# Reading a nanobody interface with a SWIM-type domain-containing protein

An aspartate on a helix of the target, a SWIM-type domain-containing protein, lies where the starting nanobody's CDR1 and CDR3 loops meet. All structures and effects on binding here are computed, judged from a model's prediction of the interface rather than measured.

Target: MSSSYIGKVDKARRYAEEPDRVYIHTMEASFTGNHNTYRVGYHDGEWRCECAFFATRGICSHIMALQRMLDEMLAGQAAQEEAAV

Starting nanobody: DVQLVESGGGLVQPGGSLRLSCAASGFTFSRHVMGWFRQAPGKEREFIGAIRSDGDTTKYADSEQGRFTISRDNSKNTLYLQMNSLRPEDTAVYYCAKIYNGITNLRFIDLLSYWGQGTLVTVSS

The two are predicted to dock like this:
């Protein structure tokens, strides 16, 4: 019944604790704000959002929230790329 | 719960040296870019520099190059700031920072940093 899958589930649990195995190239998400839904994108270290505040200021609460939510997932990627100083 | 606890601050004479430490917990220290900021009385918080997770790649604010050295020990979850040739203008509260991932523009680094409580460094004769 599940013997062939038990090993896969065990491996999946181990992999889930090893985020260094994953490099995210591109993500897109719908972010539900108070009155609108905004599309937020990520591509190889660059974030974008369709909201007006991002268009004007180059950053927004939607992006900053996602960076916090995805912190541990993206940590290995940020560590391999020099932060723009 | 992310915690950053700075230590090593104090009173030092001009020309002296101090080494600050930052003990980190509550996150995967070895995977994160870490940094130092400072805030002098009446001034805005100022970026000093950052160090990548490998411990070998550092980037300093243009104004701080040459006197300050950032290092880290991933086995001890500790970040360091070595400050040499201290001047009265270096008097400030010094903050250890965890930098959230995805920062590519230093203009916003303070918005994407988590700071500790800080340690006071006073440089006075």
């Amino acid at each position: 019944m599940s013997s062939s899958y038990i090993g896969k589930v065990d491996k999946a649990r181990r992999y889930a604790e090893e985020p260094d195995r994953v490099y995210i190239h591109t993500m897109e998400a719908s972010f539900t704000g108070n009155h609108n839904t905004y599309r937020v994108g990520y591509h190889d270290g660059e974030w974008r959002c369709e909201c007006a505040f991002f268009a004007t200021r180059g950053i927004c609460s939607h992006i900053m929230a996602l960076q916090r939510m995805l912190d541990e997932m993206l940590a290995g990627q940020a560590a391999q790329e020099e932060a723009a100083v | 719960d992310v915690q950053l606890v700075e230590s090593g601050g104090g009173l030092v004479q001009p020309g002296g040296s101090l080494r600050l430490s930052c003990a980190a917990s509550g996150f995967t220290f070895s995977r994160h870019v870490m940094g130092w900021f400072r805030q002098a009385p009446g001034k805005e918080r100022e970026f000093i520099g950052a160090i990548r997770s490998d411990g070998d790649t550092t980037k300093y604010a243009d104004s701080e190059q040459g006197r300050f050295t950032i290092s880290r020990d991933n086995s001890k979850n500790t970040l360091y700031l070595q400050m040499n040739s201290l001047r009265p203008e270096d008097t400030a509260v010094y903050y250890c920072a965890k930098i959230y991932n995805g920062i590519t523009n230093l203009r916003f680094i303070d918005l994407l940093s988590y700071w500790g409580q800080g340690t006071l460094v006073t440089v006075s004769s």

That aspartate, D71, forms a salt bridge with binder K98. Numbering is sequential along each chain and follows no antibody scheme. Each variant makes substitutions in the template, the best nanobody so far.

## 1. L106Y

Does L106Y improve or worsen predicted binding?

It improves it and becomes the template. Neither side chain at this CDR3 position keeps contact with the target, so the benefit may be indirect: the backbones of binder N101 and G102 gain hydrogen bonds to target D71 and W47, respectively.

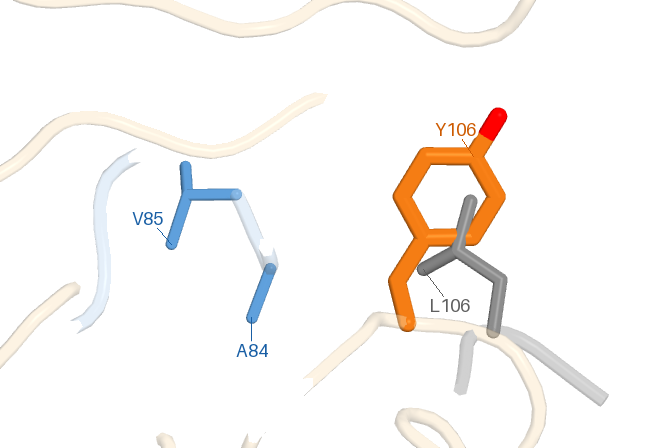
L106Y near target A84 and V85, with the old side chain gray, the new one orange and target residues blue. Only one of the repeated predictions is pictured each time, with dashes for its possible hydrogen bonds; the discussion ignores those that don't recur across predictions.

## 2. K59Y/K98N

Can K59Y/K98N out-bind the template?

No, it is predicted to fall far short. In the template, CDR2's K59 rests against target V85 and CDR3's K98 pairs with target D71. The variant has no reliable placement, possibly because neutral asparagine cannot replace that salt bridge.

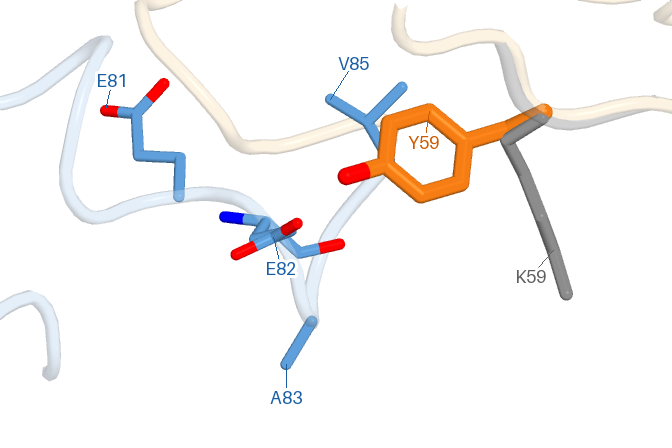
K59Y laid onto the earlier pose, near target E81, E82 and V85.

## 3. I103T/S113A

Is I103T/S113A beneficial, detrimental or neutral?

Beneficial, by prediction, and both CDR3 substitutions carry forward. Position 103 trades a backbone hydrogen bond to target E81 for a hydrogen bond to target Q67, which suits threonine's hydroxyl. Position 113 gives up a faint contact with target R68. Either change could account for the gain.

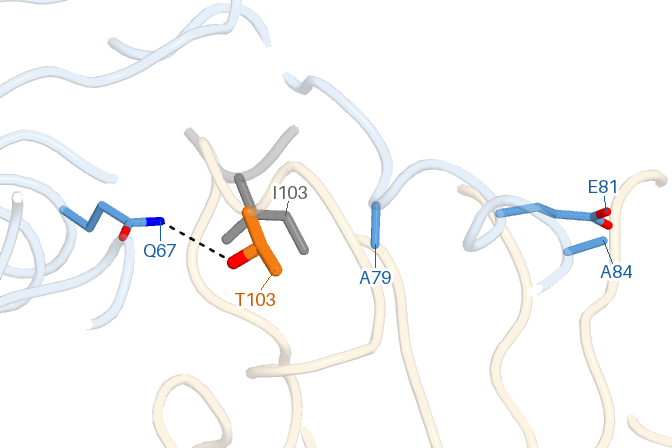
I103T with target Q67, A79 and E81.

## 4. T58I/Y106P/F108L

Would T58I/Y106P/F108L outcompete the template?

No, it is expected to lose heavily. In CDR3, L108 keeps target I59 but loses G58, and P106 no longer grazes target A79 and E82. CDR2 position 58 stays unengaged. The nanobody shifts and its N101 loses hydrogen bonds to target Q67 and D71, perhaps because proline constrains the loop.

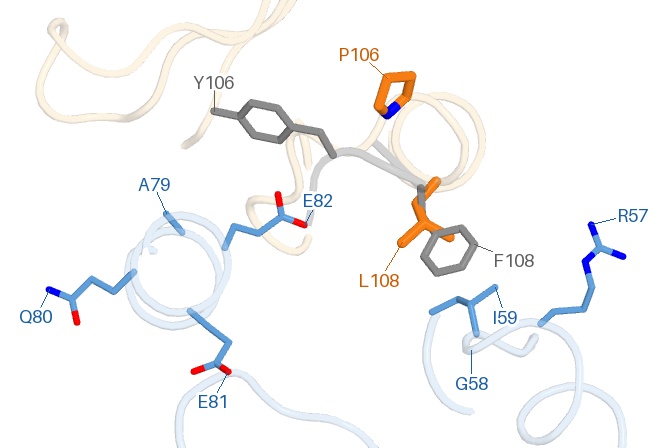
F108L and Y106P with target G58, I59, A79 and E82.

## 5. Y100R/L111V

Is predicted binding diminished in Y100R/L111V?

Yes, greatly, and no dependable pose emerges. In the template's CDR3, Y100 lies against target R68 and D71, while L111 contacts target M64 and bonds to R68 through its backbone. Arginine may be repelled by R68, and valine may be too short for M64.

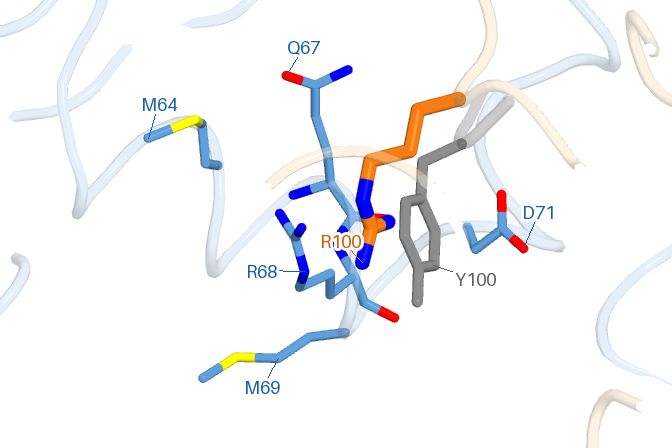
Y100R laid onto the earlier pose, near target M64, R68 and D71.

## 6. F27R/T104E

Would F27R/T104E be a stronger or weaker candidate?

Much weaker, the model suggests. CDR1 position 27 exchanges a light touch on target E72 for a salt bridge with E17, while CDR3 position 104 leaves target G45. The pose moves, and binder N101 and T103 lose hydrogen bonds to target Q67, which may outweigh the new charge pair.

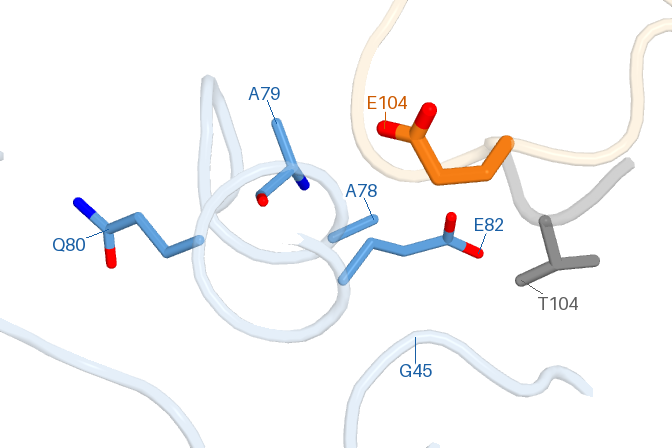
T104E with target G45, Q80 and E82.

## 7. R52Y/T104N

Does R52Y/T104N improve or worsen predicted binding?

Neither; it looks neutral, so the template stays. CDR2 position 52 only skims the target either way. N104 swaps packing against target G45 for contact with E82 and a hydrogen bond to the D44 backbone. Binder T103 loses its bond to target Q67, so gains and losses may cancel.

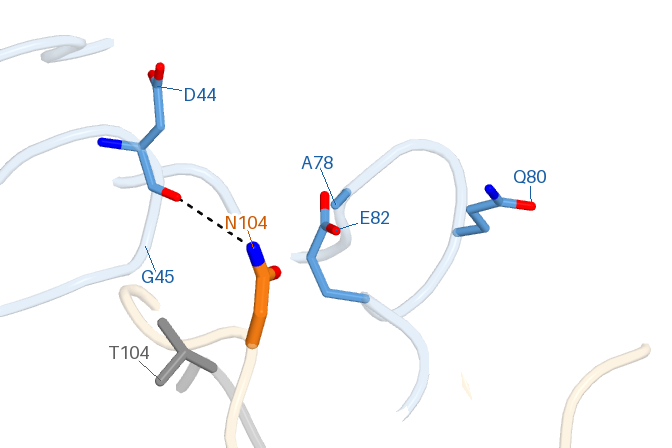
T104N with target D44, G45 and E82.

## 8. R31N/Y106L/F108Y

Can R31N/Y106L/F108Y out-bind the template?

Yes, the prediction says it can, and it becomes the template. CDR1 position 31 moves from target Y23 to A75. Y108 keeps target I59 and hydrogen-bonds to the R57 backbone, presumably through its added hydroxyl. Position 106, leucine again, remains peripheral. The pose shifts, and binder V33 meets target Q80.

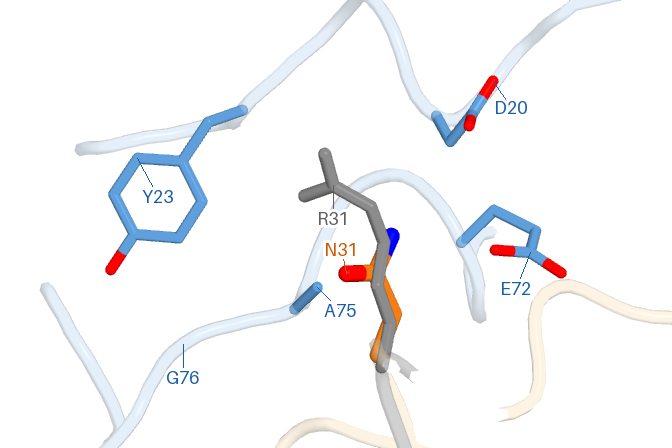
R31N with target D20, Y23 and A75.

## 9. Y100F/N101Q/L106P

Is Y100F/N101Q/L106P beneficial, detrimental or neutral?

Strongly detrimental in the model, which cannot place it with confidence. Template residues Y100 and N101 both engage target Q67 and D71, N101 also lies against L74 and A75, and L106 merely brushes target A83. The missing hydroxyl, longer amide or rigid proline could each disturb CDR3.

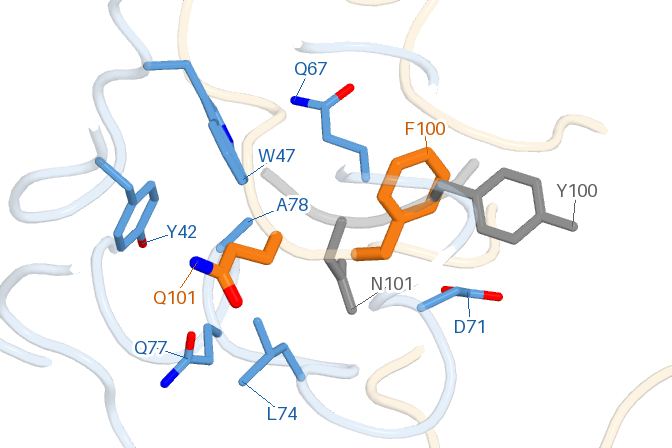
N101Q and Y100F with target W47, Q67, D71 and L74.

## 10. T103K/L106K

Would T103K/L106K outcompete the template?

No, it is predicted to lose badly. K103 forms salt bridges with target E46 and E82 but gives up a backbone hydrogen bond to A79. Position 106 still just grazes target A83. Binder Y100 and N101 lose contacts with target Q67, which may cost more than the charge pairs return.

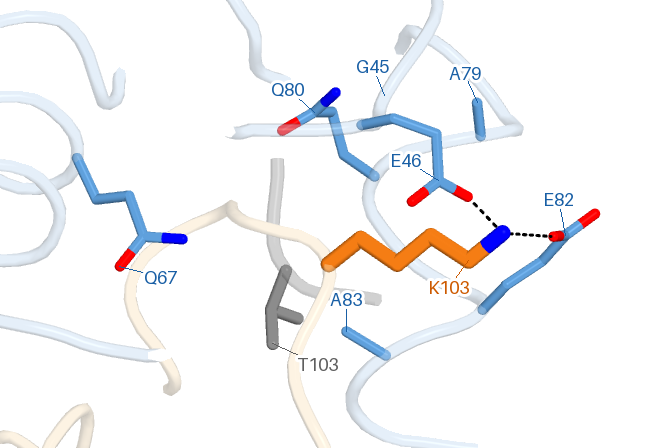
T103K with target E46, Q67, A79 and E82.

## 11. N31R

Is predicted binding diminished in N31R?

Yes, diminished. The restored arginine leaves target A75 to hydrogen-bond with Y23 and the backbones of D20, V22 and E72. Binder L106 gains target E82, but V33 loses target Q80. This lone substitution favors asparagine despite arginine's richer contacts, perhaps because the smaller residue lets CDR1 sit better.

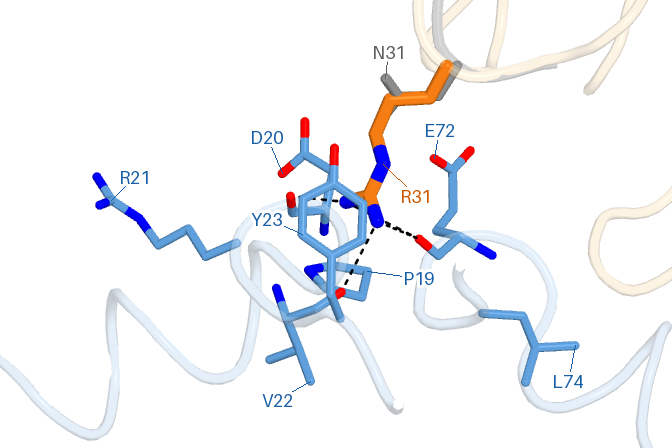
N31R with target D20, V22, Y23 and E72.

## 12. Y100H

Would Y100H be a stronger or weaker candidate?

Far weaker, by prediction, with no trustworthy pose. Tyrosine spreads over target Q67, R68 and D71, a surface that histidine's smaller, more polar ring may cover poorly. As nothing else is substituted, the loss belongs to position 100.

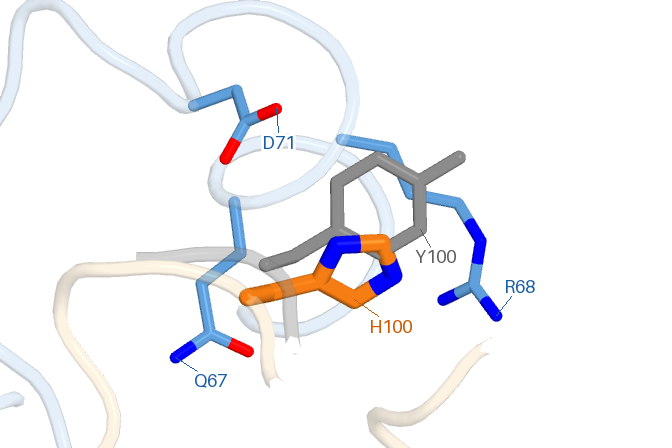
Y100H with target Q67, R68 and D71.

## 13. D54L/Y108R

Does D54L/Y108R improve or worsen predicted binding?

It worsens it sharply. CDR2 position 54 has no lasting contact before or after. R108 loses tyrosine's hold on target R57 and I59, plausibly because a positive charge suits neither neighbor. The nanobody shifts, and its Y100 and N101 lose contacts with target Q67.

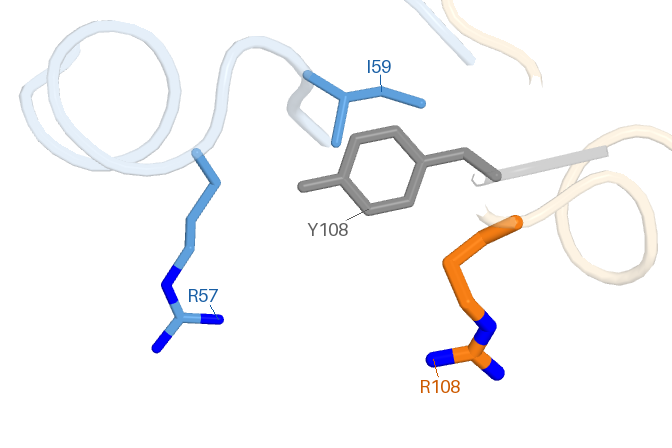
Y108R with target R57 and I59.

## 14. Y100L/Y108F

Can Y100L/Y108F out-bind the template?

No, it falls far short in the model. L100 retains target R68 and D71 but misses Q67. F108 rests on target G58 and I59 with no hydroxyl for the R57 backbone, and binder V33 loses target Q80. Hydrophobic packing alone seems unable to replace both tyrosines.

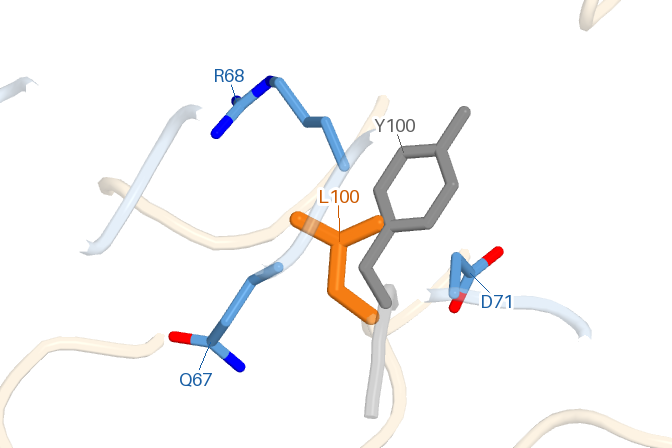
Y100L with target Q67, R68 and D71.

## 15. F27R/S53H

Is F27R/S53H beneficial, detrimental or neutral?

Detrimental, as computed. R27 trades a faint contact with target E72 for a salt bridge with D20, while CDR2 position 53 stays marginal. The pose shifts: binder T28 loses its backbone bond to E72, and V33 slides from target Q80 to A78 and A79. The arginine may draw CDR1 out of place.

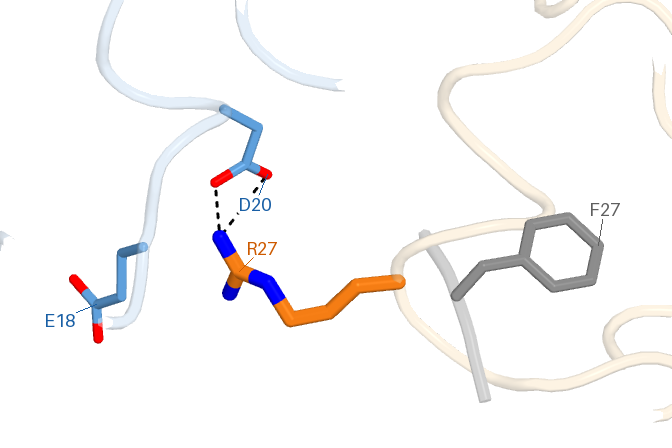
F27R near target E18 and D20, with the old binder laid onto the new pose.

## 16. R52N/N101D

Would R52N/N101D outcompete the template?

No, it is expected to lose by a wide margin. N52 gains a hydrogen bond to target E82, but D101 loses asparagine's bonds to target Q67 and D71. The pose moves, and binder G102 loses its bond to target W47. Aspartate's side chain cannot donate a hydrogen bond and may be repelled by D71.

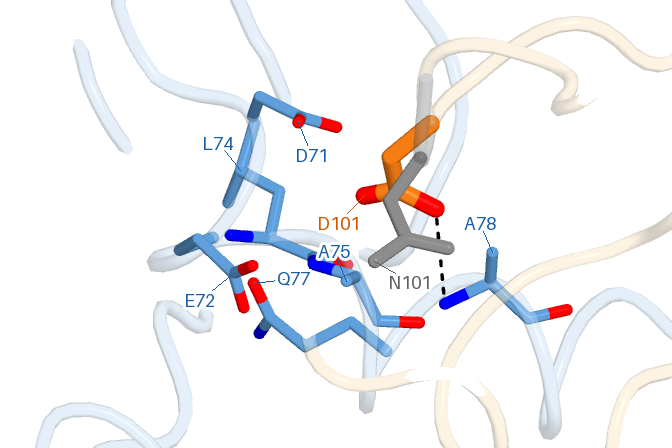
N101D with target D71, L74 and A75.

## 17. K98R/Y100V

Is predicted binding diminished in K98R/Y100V?

Yes, severely, and its placement is uncertain. Both template residues contact target D71. Arginine keeps lysine's charge in a different shape, while valine probably cannot span the helix surface that tyrosine covers.

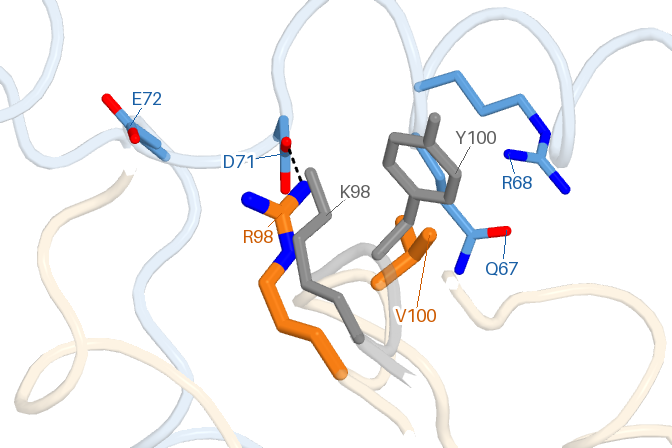
Y100V and K98R laid onto the earlier pose, near target Q67, R68 and D71.

## What does this target want from a binder?

The best design is variant 8, which differs from the start by R31N/I103T/F108Y/S113A. It ranks far above the start in predicted binding, and its interface is modelled with moderate confidence.

Final nanobody: DVQLVESGGGLVQPGGSLRLSCAASGFTFSNHVMGWFRQAPGKEREFIGAIRSDGDTTKYADSEQGRFTISRDNSKNTLYLQMNSLRPEDTAVYYCAKIYNGTTNLRYIDLLAYWGQGTLVTVSS

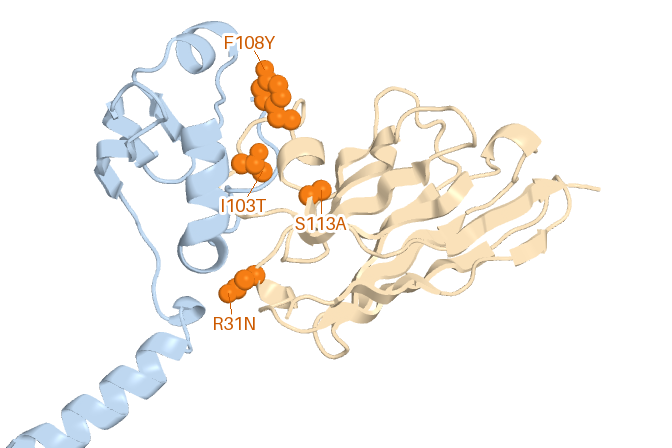
The final complex, with the target pale blue, the binder pale orange and side chains that differ from the start as orange spheres.

The predictions favor a CDR3 fitted to the target helix around Q67, R68 and D71. Binder K98 supplies a positive charge, Y100 a broad aromatic ring, N101 a neutral amide, and L111 and L112 hydrophobic packing against target M64. The evidence is firmest for Y100: every variant replacing it ranks far lower, including one with no other change.

Around this core, the predictions prefer asparagine to arginine at binder position 31. They also favor designs with a small polar T103 and with Y108 reaching target R57 and I59, although neither is tested alone.

They disfavor variants with proline at 106, an acid at 101 or arginine at 108, all seen only in combinations. New salt bridges at the rim also appear best avoided when they cost existing contacts with target Q67 or E72.